# Designing a minibinder against a colicin immunity protein

An arginine stands out from one helix of this colicin immunity protein from Pseudomonadota. It offers a binder a charged tip for salt bridges and a long hydrocarbon stem for packing. Nearby lie an isoleucine and several acidic side chains, with a tyrosine and a group of lysines farther along the site.

Target sequence: MKNLDKNFLTETLQLVLDAIELHKNKMPAPLSIDVLNLVRKELEEMIKVMDPQIYTPSYPRFIIDWPDDTGLIEKLVDVDYYYKKIKNTK

The starting design was a 70-residue minibinder with two helices: SIRERIIRELEERIDTVIDQIYFYIRRRRRVRRNGGGSEEARELIDYYRFIIDIKLDYLDFLYELLRRLT

Modelled complex:
């Protein structure tokens, strides 16, 4: 099993930021601006915390109905899965 | 200890529920891609969404229990 690393999270965050920029320029983008802003904030918190017991993102409920022309939604699904599998030993 | 055993069993259940959630998410997305908009595909997509929402709510509950125990 590969561990979730911050590079995977920051790469995914950059894709979300790119999609937000497309909206700002009135170009087609994968997801609504409201959903993208939610996901951006949640990815930032995940990067900060790296502990699903402390912070659990809510975005999976909002993204699974969207078409995935760019692969962004599949990547967001993967990110949430691997994040939830982080094991924190006390 | 009994507390440590309960924590371990809860963590195993959380792990299983996570796998179940993502199994249904991925299967639902596959049906949506392949189903051509048929009534049968739409009914299955709705059924999987119902299951996903129930399991996400259950997972939230399990995390709350784990936080209280740790």
């Amino acid at each position: 099993m590969k561990n979730l690393d911050k590079n995977f999270l920051t790469e995914t965050l950059q894709l979300v930021l790119d999609a937000i920029e497309l909206h700002k320029n009135k170009m087609p983008a994968p997801l609504s601006i409201d959903v993208l802003n939610l996901v951006r904030k949640e990815l930032e918190e995940m990067i900060k915390v790296m502990d699903p017991q402390i912070y659990t993102p809510s975005y999976p409920r909002f993204i699974i109905d969207w078409p995935d022309d760019t692969g962004l939604i599949e990547k967001l699904v993967d990110v949430d899965y691997y994040y939830k599998k982080i094991k924190n030993t006390k | 200890s009994i507390r440590e055993r309960i924590i371990r069993e809860l963590e195993e259940r959380i792990d299983t529920v996570i796998d179940q959630i993502y199994f249904y998410i991925r299967r639902r997305r596959r049906v949506r891609r392949n189903g051509g908009g048929s009534e049968e595909a739409r009914e299955l997509i709705d059924y999987y969404r119902f299951i996903i929402d129930i399991k996400l709510d259950y997972l939230d509950f399990l995390y709350e229990l784990l936080r209280r125990l740790t």

The structures and outcomes described here all come from computation, and none was measured in an experiment. In the starting model, binder helix 1 ran from the target's Lys85 and Tyr81 toward its Asp65 and Asp68. Helix 2 crossed the target's arginine, Arg61, and reached its Gln53. Each step applied mutations to the best binder so far, called the template, and was judged against it.

Step 1. The mutations p.Arg32His + p.Leu56Asp changed a helix 1 arginine paired with target Asp65 and a helix 2 leucine resting on target Arg61. The modelled interface deteriorated. His32 still touched target Asp65 and Asp56 formed a salt bridge with target Arg61, but binder Arg49 lost its hold on target Arg61 and Ile64. The new charge pair apparently did not repay what was lost.

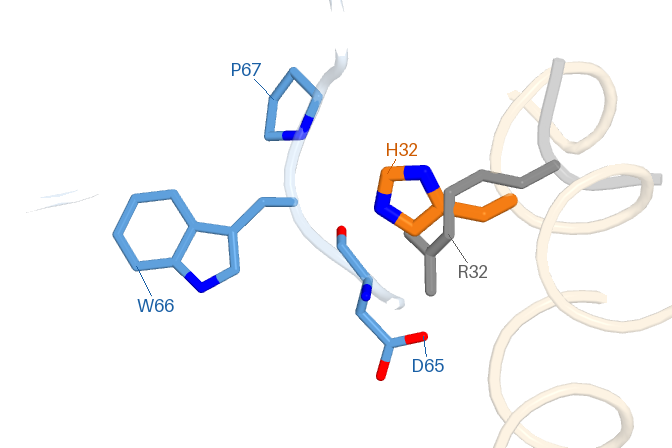
The p.Arg32His mutation beside target Asp65, Trp66 and Pro67, with the old side chain gray, the new one orange and target residues blue. Each close-up shows one of several predicted models, with close polar atoms joined by dashes; only those that persist from model to model count as bonds in the text.

Step 2. In p.Tyr22Arg + p.Thr70Asp, the helix 1 tyrosine had lain against target Val77, Asp80 and Tyr81, hydrogen bonding to Asp80, while the terminal threonine's backbone had bonded to target Lys90. The variant was predicted to bind far worse. It could not be placed reliably, perhaps because arginine is a poor substitute for a ring on a partly nonpolar surface.

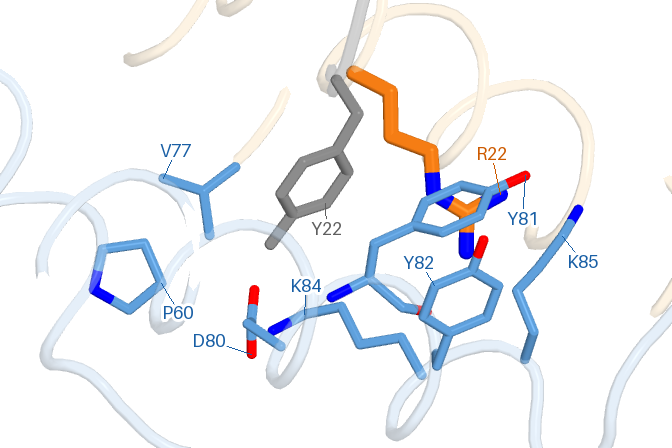
An overlay of p.Tyr22Arg near target Val77, Asp80 and Tyr81.

Step 3. With p.Asp19Gly + p.Asp53Gln, helix 1 changed at an aspartate bonded to target Tyr81 and Lys85, and helix 2 at one paired with target Arg61. This was predicted to be severely damaging. No dependable binding arrangement emerged. Lost charge pairing is a plausible cause, and glycine may also have loosened the helix.

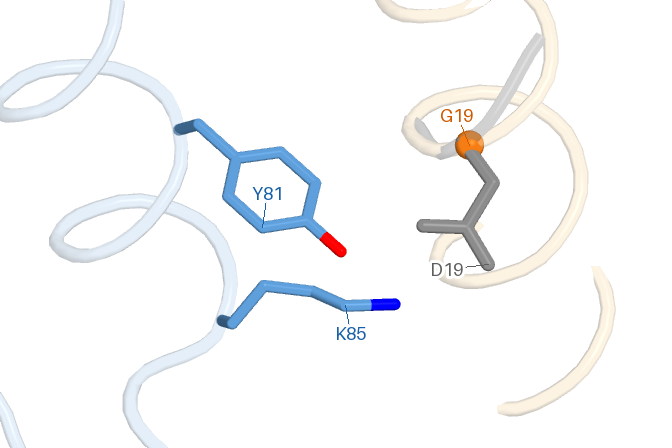
An overlay of p.Asp19Gly beside target Tyr81 and Lys85.

Step 4. Both residues in p.Arg49Leu + p.Ile52Leu sat on helix 2 against target Ile64, and the arginine also bonded to target Asp65 and the Arg61 backbone. The pair was expected to reduce affinity. The leucines only grazed Ile64, although binder Arg29 gained a hydrogen bond to the backbone of target Trp66. Hydrophobic character alone probably could not replace the original shapes and charge.

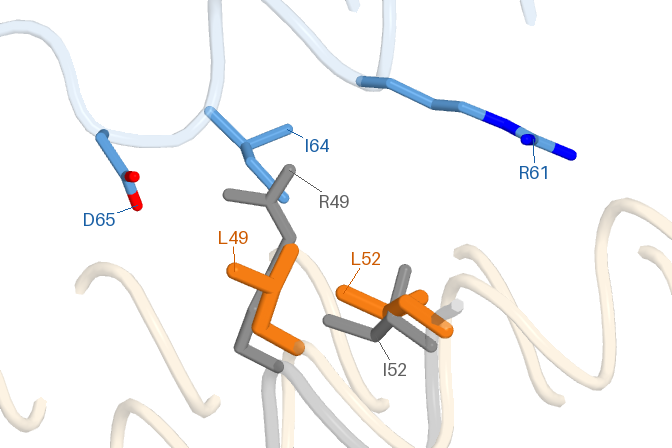
The p.Arg49Leu + p.Ile52Leu mutations with target Arg61, Ile64 and Asp65.

Step 5. Next came p.Asp19Met + p.Arg29Phe on helix 1, where the aspartate had engaged target Tyr81 and Lys85, and the arginine target Asp68 and Glu74. Predicted binding was much worse. The model found no convincing placement, possibly because nonpolar side chains now faced charged patches at both ends of the site.

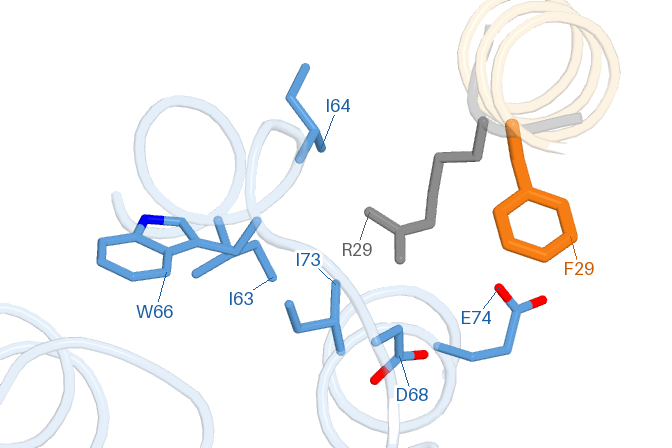
An overlay of p.Arg29Phe near target Trp66, Asp68, Ile73 and Glu74.

Step 6. The pair p.Tyr22Glu + p.Arg29Glu replaced the ring lying on target Val77, Asp80 and Tyr81, along with the partner of target Asp68 and Glu74. It was predicted to be damaging. The binder sat differently, and neither glutamate kept a lasting contact. Repulsion from this acidic stretch of the target is a likely explanation.

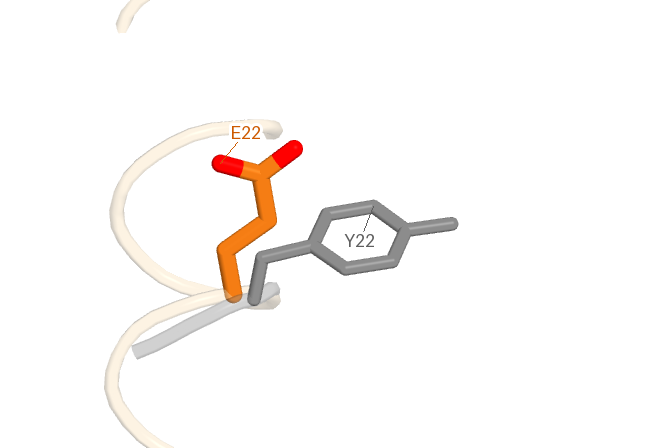
An overlay of p.Tyr22Glu, with no target residues drawn.

Step 7. On helix 2, p.Ile52Val + p.Leu59Phe altered side chains that leaned on target Ile64 and Lys84, respectively. The variant was predicted to bind worse. It adopted another orientation, in which neither new residue consistently met the target. Both remained hydrophobic, so size or shape may matter at one or both positions.

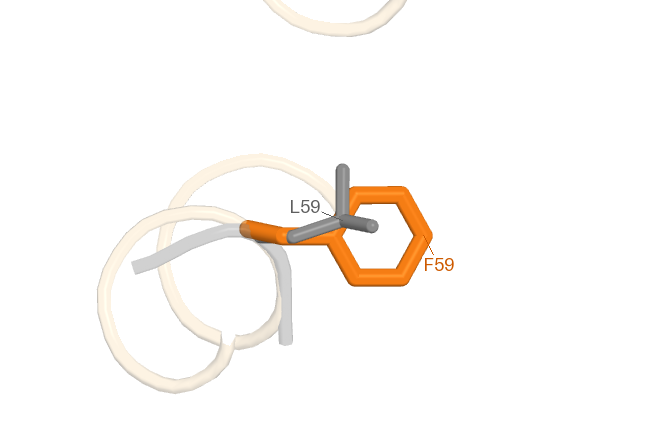
An overlay of p.Leu59Phe, shown without target residues.

Step 8. The mutations p.Ile52Leu + p.Leu56Ala involved neighbours on helix 2 that covered target Ile64 and Arg61. The modelled interface deteriorated sharply, leaving no trustworthy placement. A differently branched side chain beside a much shorter one may have broken up a continuous packing surface.

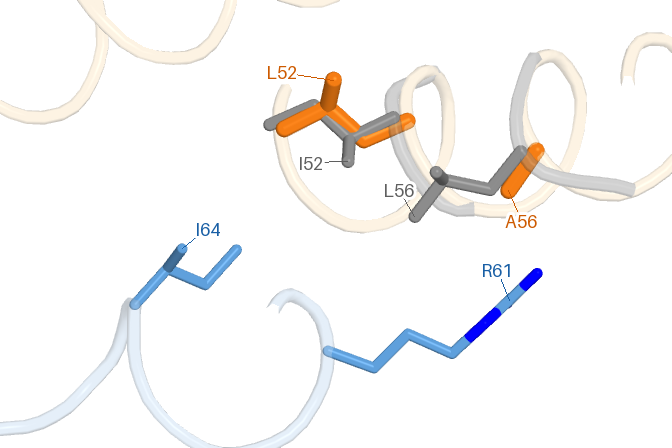
An overlay of p.Ile52Leu + p.Leu56Ala beside target Arg61 and Ile64.

Step 9. In p.Tyr22Phe + p.Tyr63Lys, the first tyrosine had contacted target Val77, Asp80 and Tyr81, and the second, on helix 2, target Pro52, Gln53 and Thr56. The change was expected to reduce affinity greatly. The binder moved, and neither replacement held a stable contact. Losing the hydroxyl at position 22, the ring at position 63, or both could be responsible.

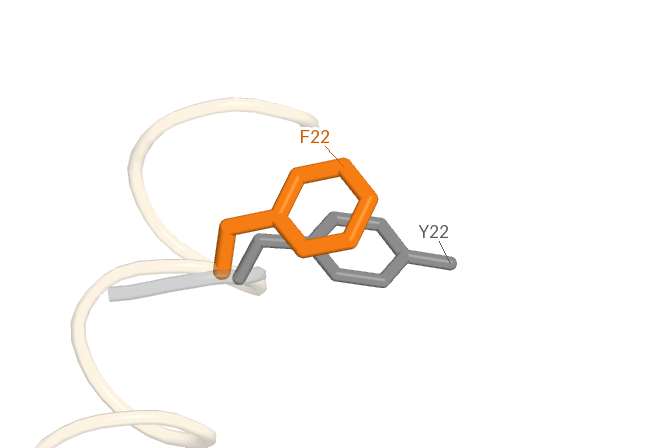
An overlay of p.Tyr22Phe, with no target residues drawn.

Step 10. The same tyrosines, facing the target's Tyr81 and Pro52 patches, were changed by p.Tyr22Phe + p.Tyr63Ala. This variant was predicted to bind worse than the template. Again the binder was repositioned, with neither new residue steadily engaged. The penalty was smaller than in step 9, suggesting that lysine suited position 63 less than alanine did in this background.

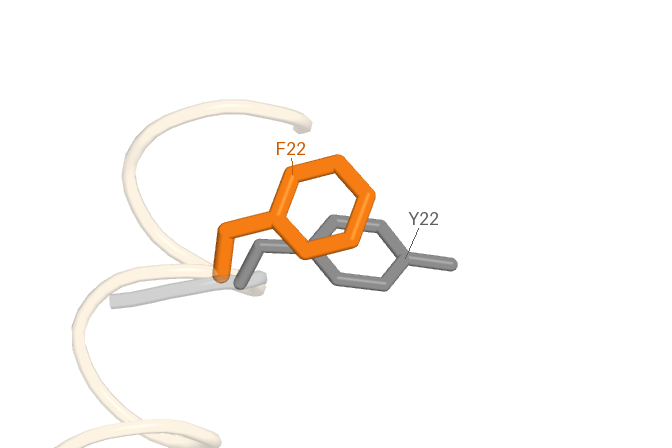
An overlay of p.Tyr22Phe in this variant, shown without target residues.

Step 11. With p.Asp19Glu + p.Arg67Gln, the partner of target Tyr81 and Lys85 grew longer, and a helix 2 residue that brushed target Gln53 became neutral. The combination was predicted to be highly damaging. Neither residue made lasting contact in the altered arrangement. Position 19 may need aspartate's exact reach, though an effect of Gln67 cannot be excluded.

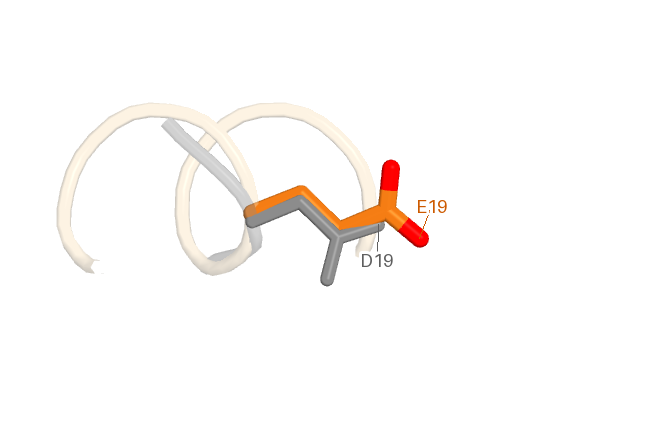
An overlay of p.Asp19Glu, with no target residues drawn.

Step 12. The pair p.Tyr22Arg + p.Arg49Met exchanged the ring on target Val77, Asp80 and Tyr81 and the arginine touching target Arg61, Ile64 and Asp65. A large drop in affinity was expected. No reliable complex was modelled, perhaps because aromatic packing on one helix and charge pairing on the other disappeared together.

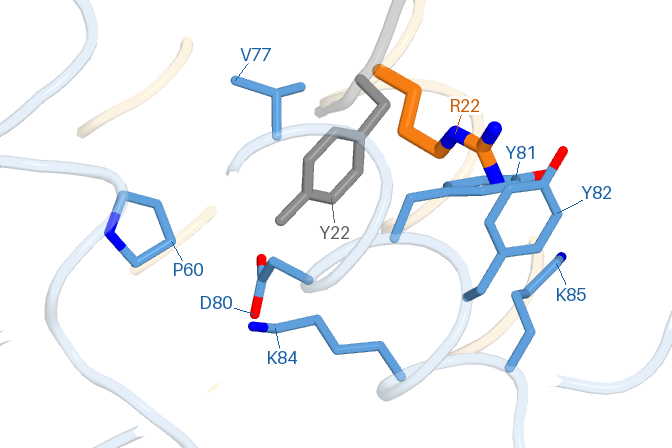
An overlay of p.Tyr22Arg among target Val77, Asp80, Tyr81 and Lys84.

Step 13. In p.Tyr22Leu + p.Arg67Gln, that same ring was replaced along with the arginine skimming target Gln53. The design was predicted to bind much worse, and its position on the target was uncertain. Leucine lacks tyrosine's flat face and hydroxyl, which may explain this, but Gln67 again complicates the reading.

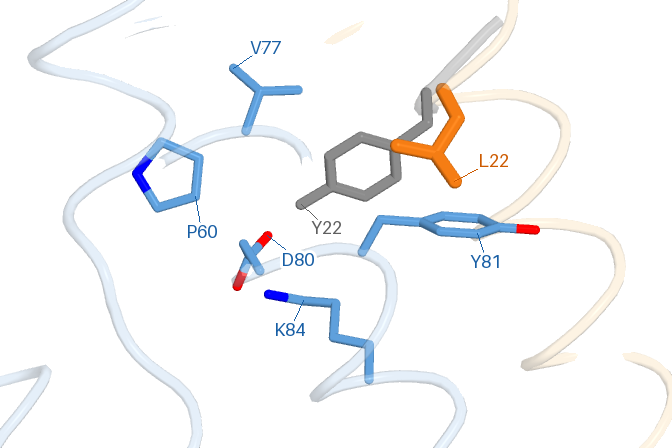
An overlay of p.Tyr22Leu near target Val77, Asp80 and Tyr81.

Step 14. The mutations p.Asp53Tyr + p.Thr70Gln changed a helix 2 aspartate paired with target Arg61 and the terminal residue whose backbone bonded to target Lys90. The modelled interface improved, and this variant became the template. Tyr53 lay against target Arg61 and Ile64 and hydrogen bonded to Asp65 and the Arg61 backbone, while Gln70 only brushed target Gln53 and Lys90. Binder Arg49 traded its contacts with target Arg61 and Ile64 for packing on Asp65, and binder Arg32 lost its salt bridge. Tyrosine's blend of packing and hydrogen bonding plausibly helped, although the mutations were not tested separately.

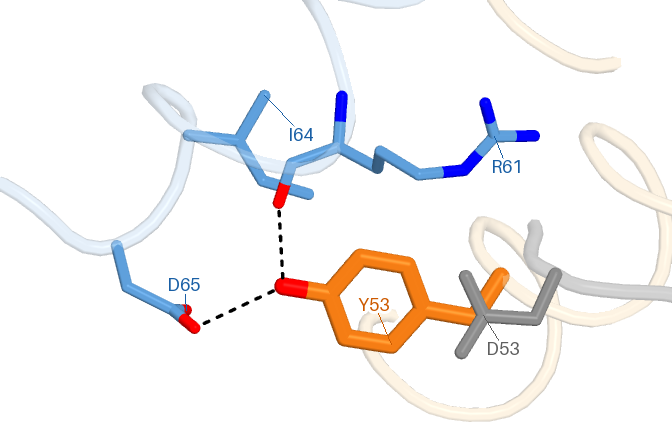
The p.Asp53Tyr mutation with target Arg61, Ile64 and Asp65.

Step 15. In the new template, p.Asp15Asn + p.Tyr22Leu altered a helix 1 aspartate paired with target Lys85 and Lys87, and the tyrosine resting on target Tyr81. This was predicted to be very damaging. The binder shifted, with Asn15 bonding to target Tyr81 and Leu22 meeting target Glu74 and Val77. Contacts formed elsewhere, but binder Ile18 left target Lys84 and Lys85, and binder Asp19 lost its bond to Tyr81. Helix 1 seems to have slipped into a poorer alignment.

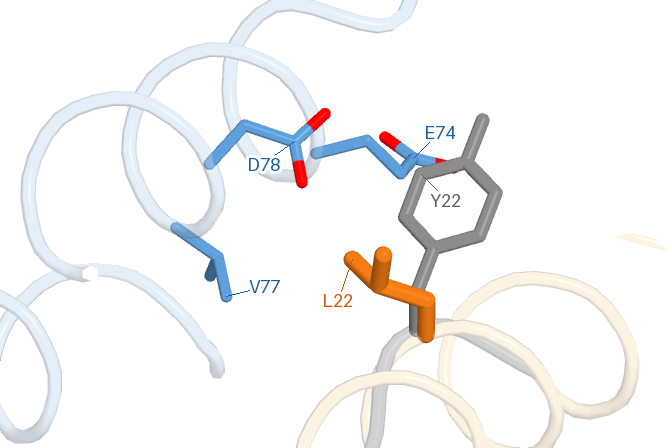
An overlay of p.Tyr22Leu beside target Glu74, Val77 and Asp78.

Step 16. With p.Asp15Trp + p.Gln70Thr, the partner of target Lys85 and Lys87 became aromatic, and the terminal residue grazing target Gln53 and Lys90 returned to threonine. The pair was expected to enhance affinity and was carried forward. Trp15 packed against Lys85 and Lys87, while Thr70 had no persistent contact. Binder Tyr22 gained packing and a hydrogen bond with target Asp78, though binder Leu56 lost a backbone bond to target Arg61 and binder Tyr63 left target Pro52. A broad indole ring may suit the lysine stems, but the change at position 70 could also have contributed.

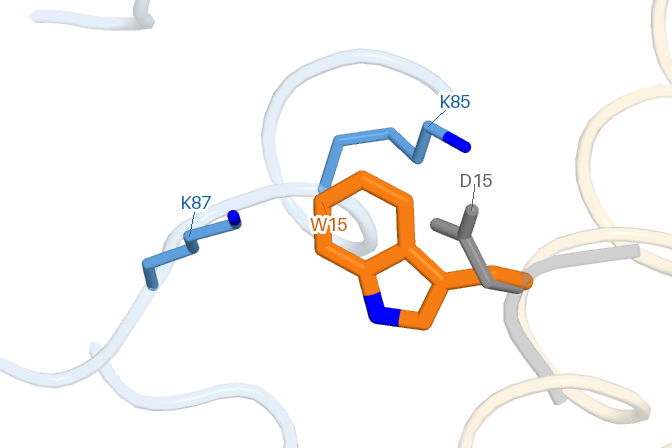
The p.Asp15Trp mutation with target Lys85 and Lys87.

Step 17. On helix 2, p.Arg49Leu + p.Asp60Phe replaced the salt bridge partners of target Asp65 and Arg61, respectively. The modelled interface deteriorated badly. The binder took up a different position, with neither new side chain reliably touching the target. Those charge pairs had probably helped to orient the helix.

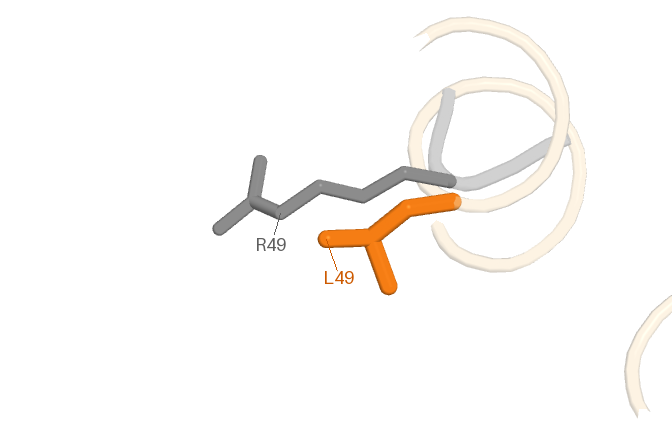
An overlay of p.Arg49Leu, shown without target residues.

Step 18. In p.Tyr53Arg + p.Leu59Phe, the tyrosine had engaged target Arg61, Ile64 and Asp65, and the leucine had rested on target Lys84. The variant was predicted to bind far worse and had no credible placement. Arg53 may have been repelled by target Arg61, while Phe59, also present in step 7, may have been too bulky.

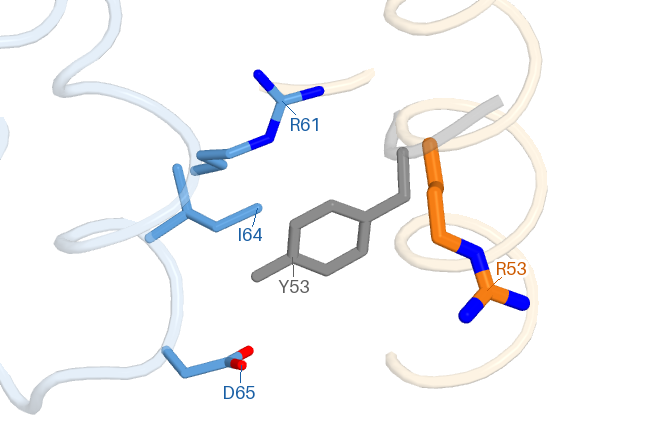
An overlay of p.Tyr53Arg near target Arg61, Ile64 and Asp65.

The best design overall came from step 16. It differed from the start by p.Asp15Trp + p.Asp53Tyr and was predicted to bind far better, with a confidently modelled interface.

Final sequence: SIRERIIRELEERIWTVIDQIYFYIRRRRRVRRNGGGSEEARELIDYYRFIIYIKLDYLDFLYELLRRLT

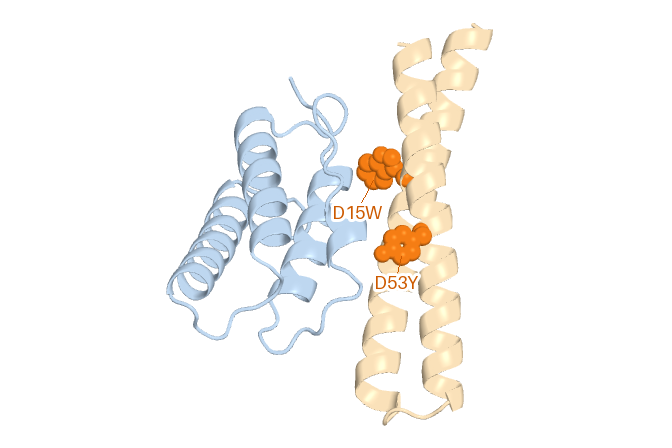
The whole final complex, with the target pale blue, the binder pale orange and the side chains that differ from the start as orange spheres.

For this target, the predictions favor aromatic rings laid against long basic side chains: binder Trp15 on target Lys85 and Lys87, and binder Tyr53 on target Arg61 and the adjoining Ile64. They also favor tyrosine at binder position 22, against target Val77, Asp78 and Tyr81. Every variant that replaced it fared worse in the models, though always alongside another mutation. The binder's aliphatic Ile18, Ile25, Ile52, Leu56 and Leu59 fill in the packing, and its Tyr63 and Leu66 extend it to target Thr56 and Gln53.

Around that core, the models favor matched charges. Binder Asp19 offers a short acid to target Tyr81 and Lys85, and binder Asp57 and Asp60 meet target Arg61. Arginines at binder positions 26, 28, 29 and 49 face the target's Glu74, Asp65 and Asp68. The predictions argue against putting like charges opposite one another, swapping the charged residues at binder positions 19, 29, 49 and 60 for nonpolar ones, or assuming that a similar side chain will fit at positions 19, 22, 52 and 59.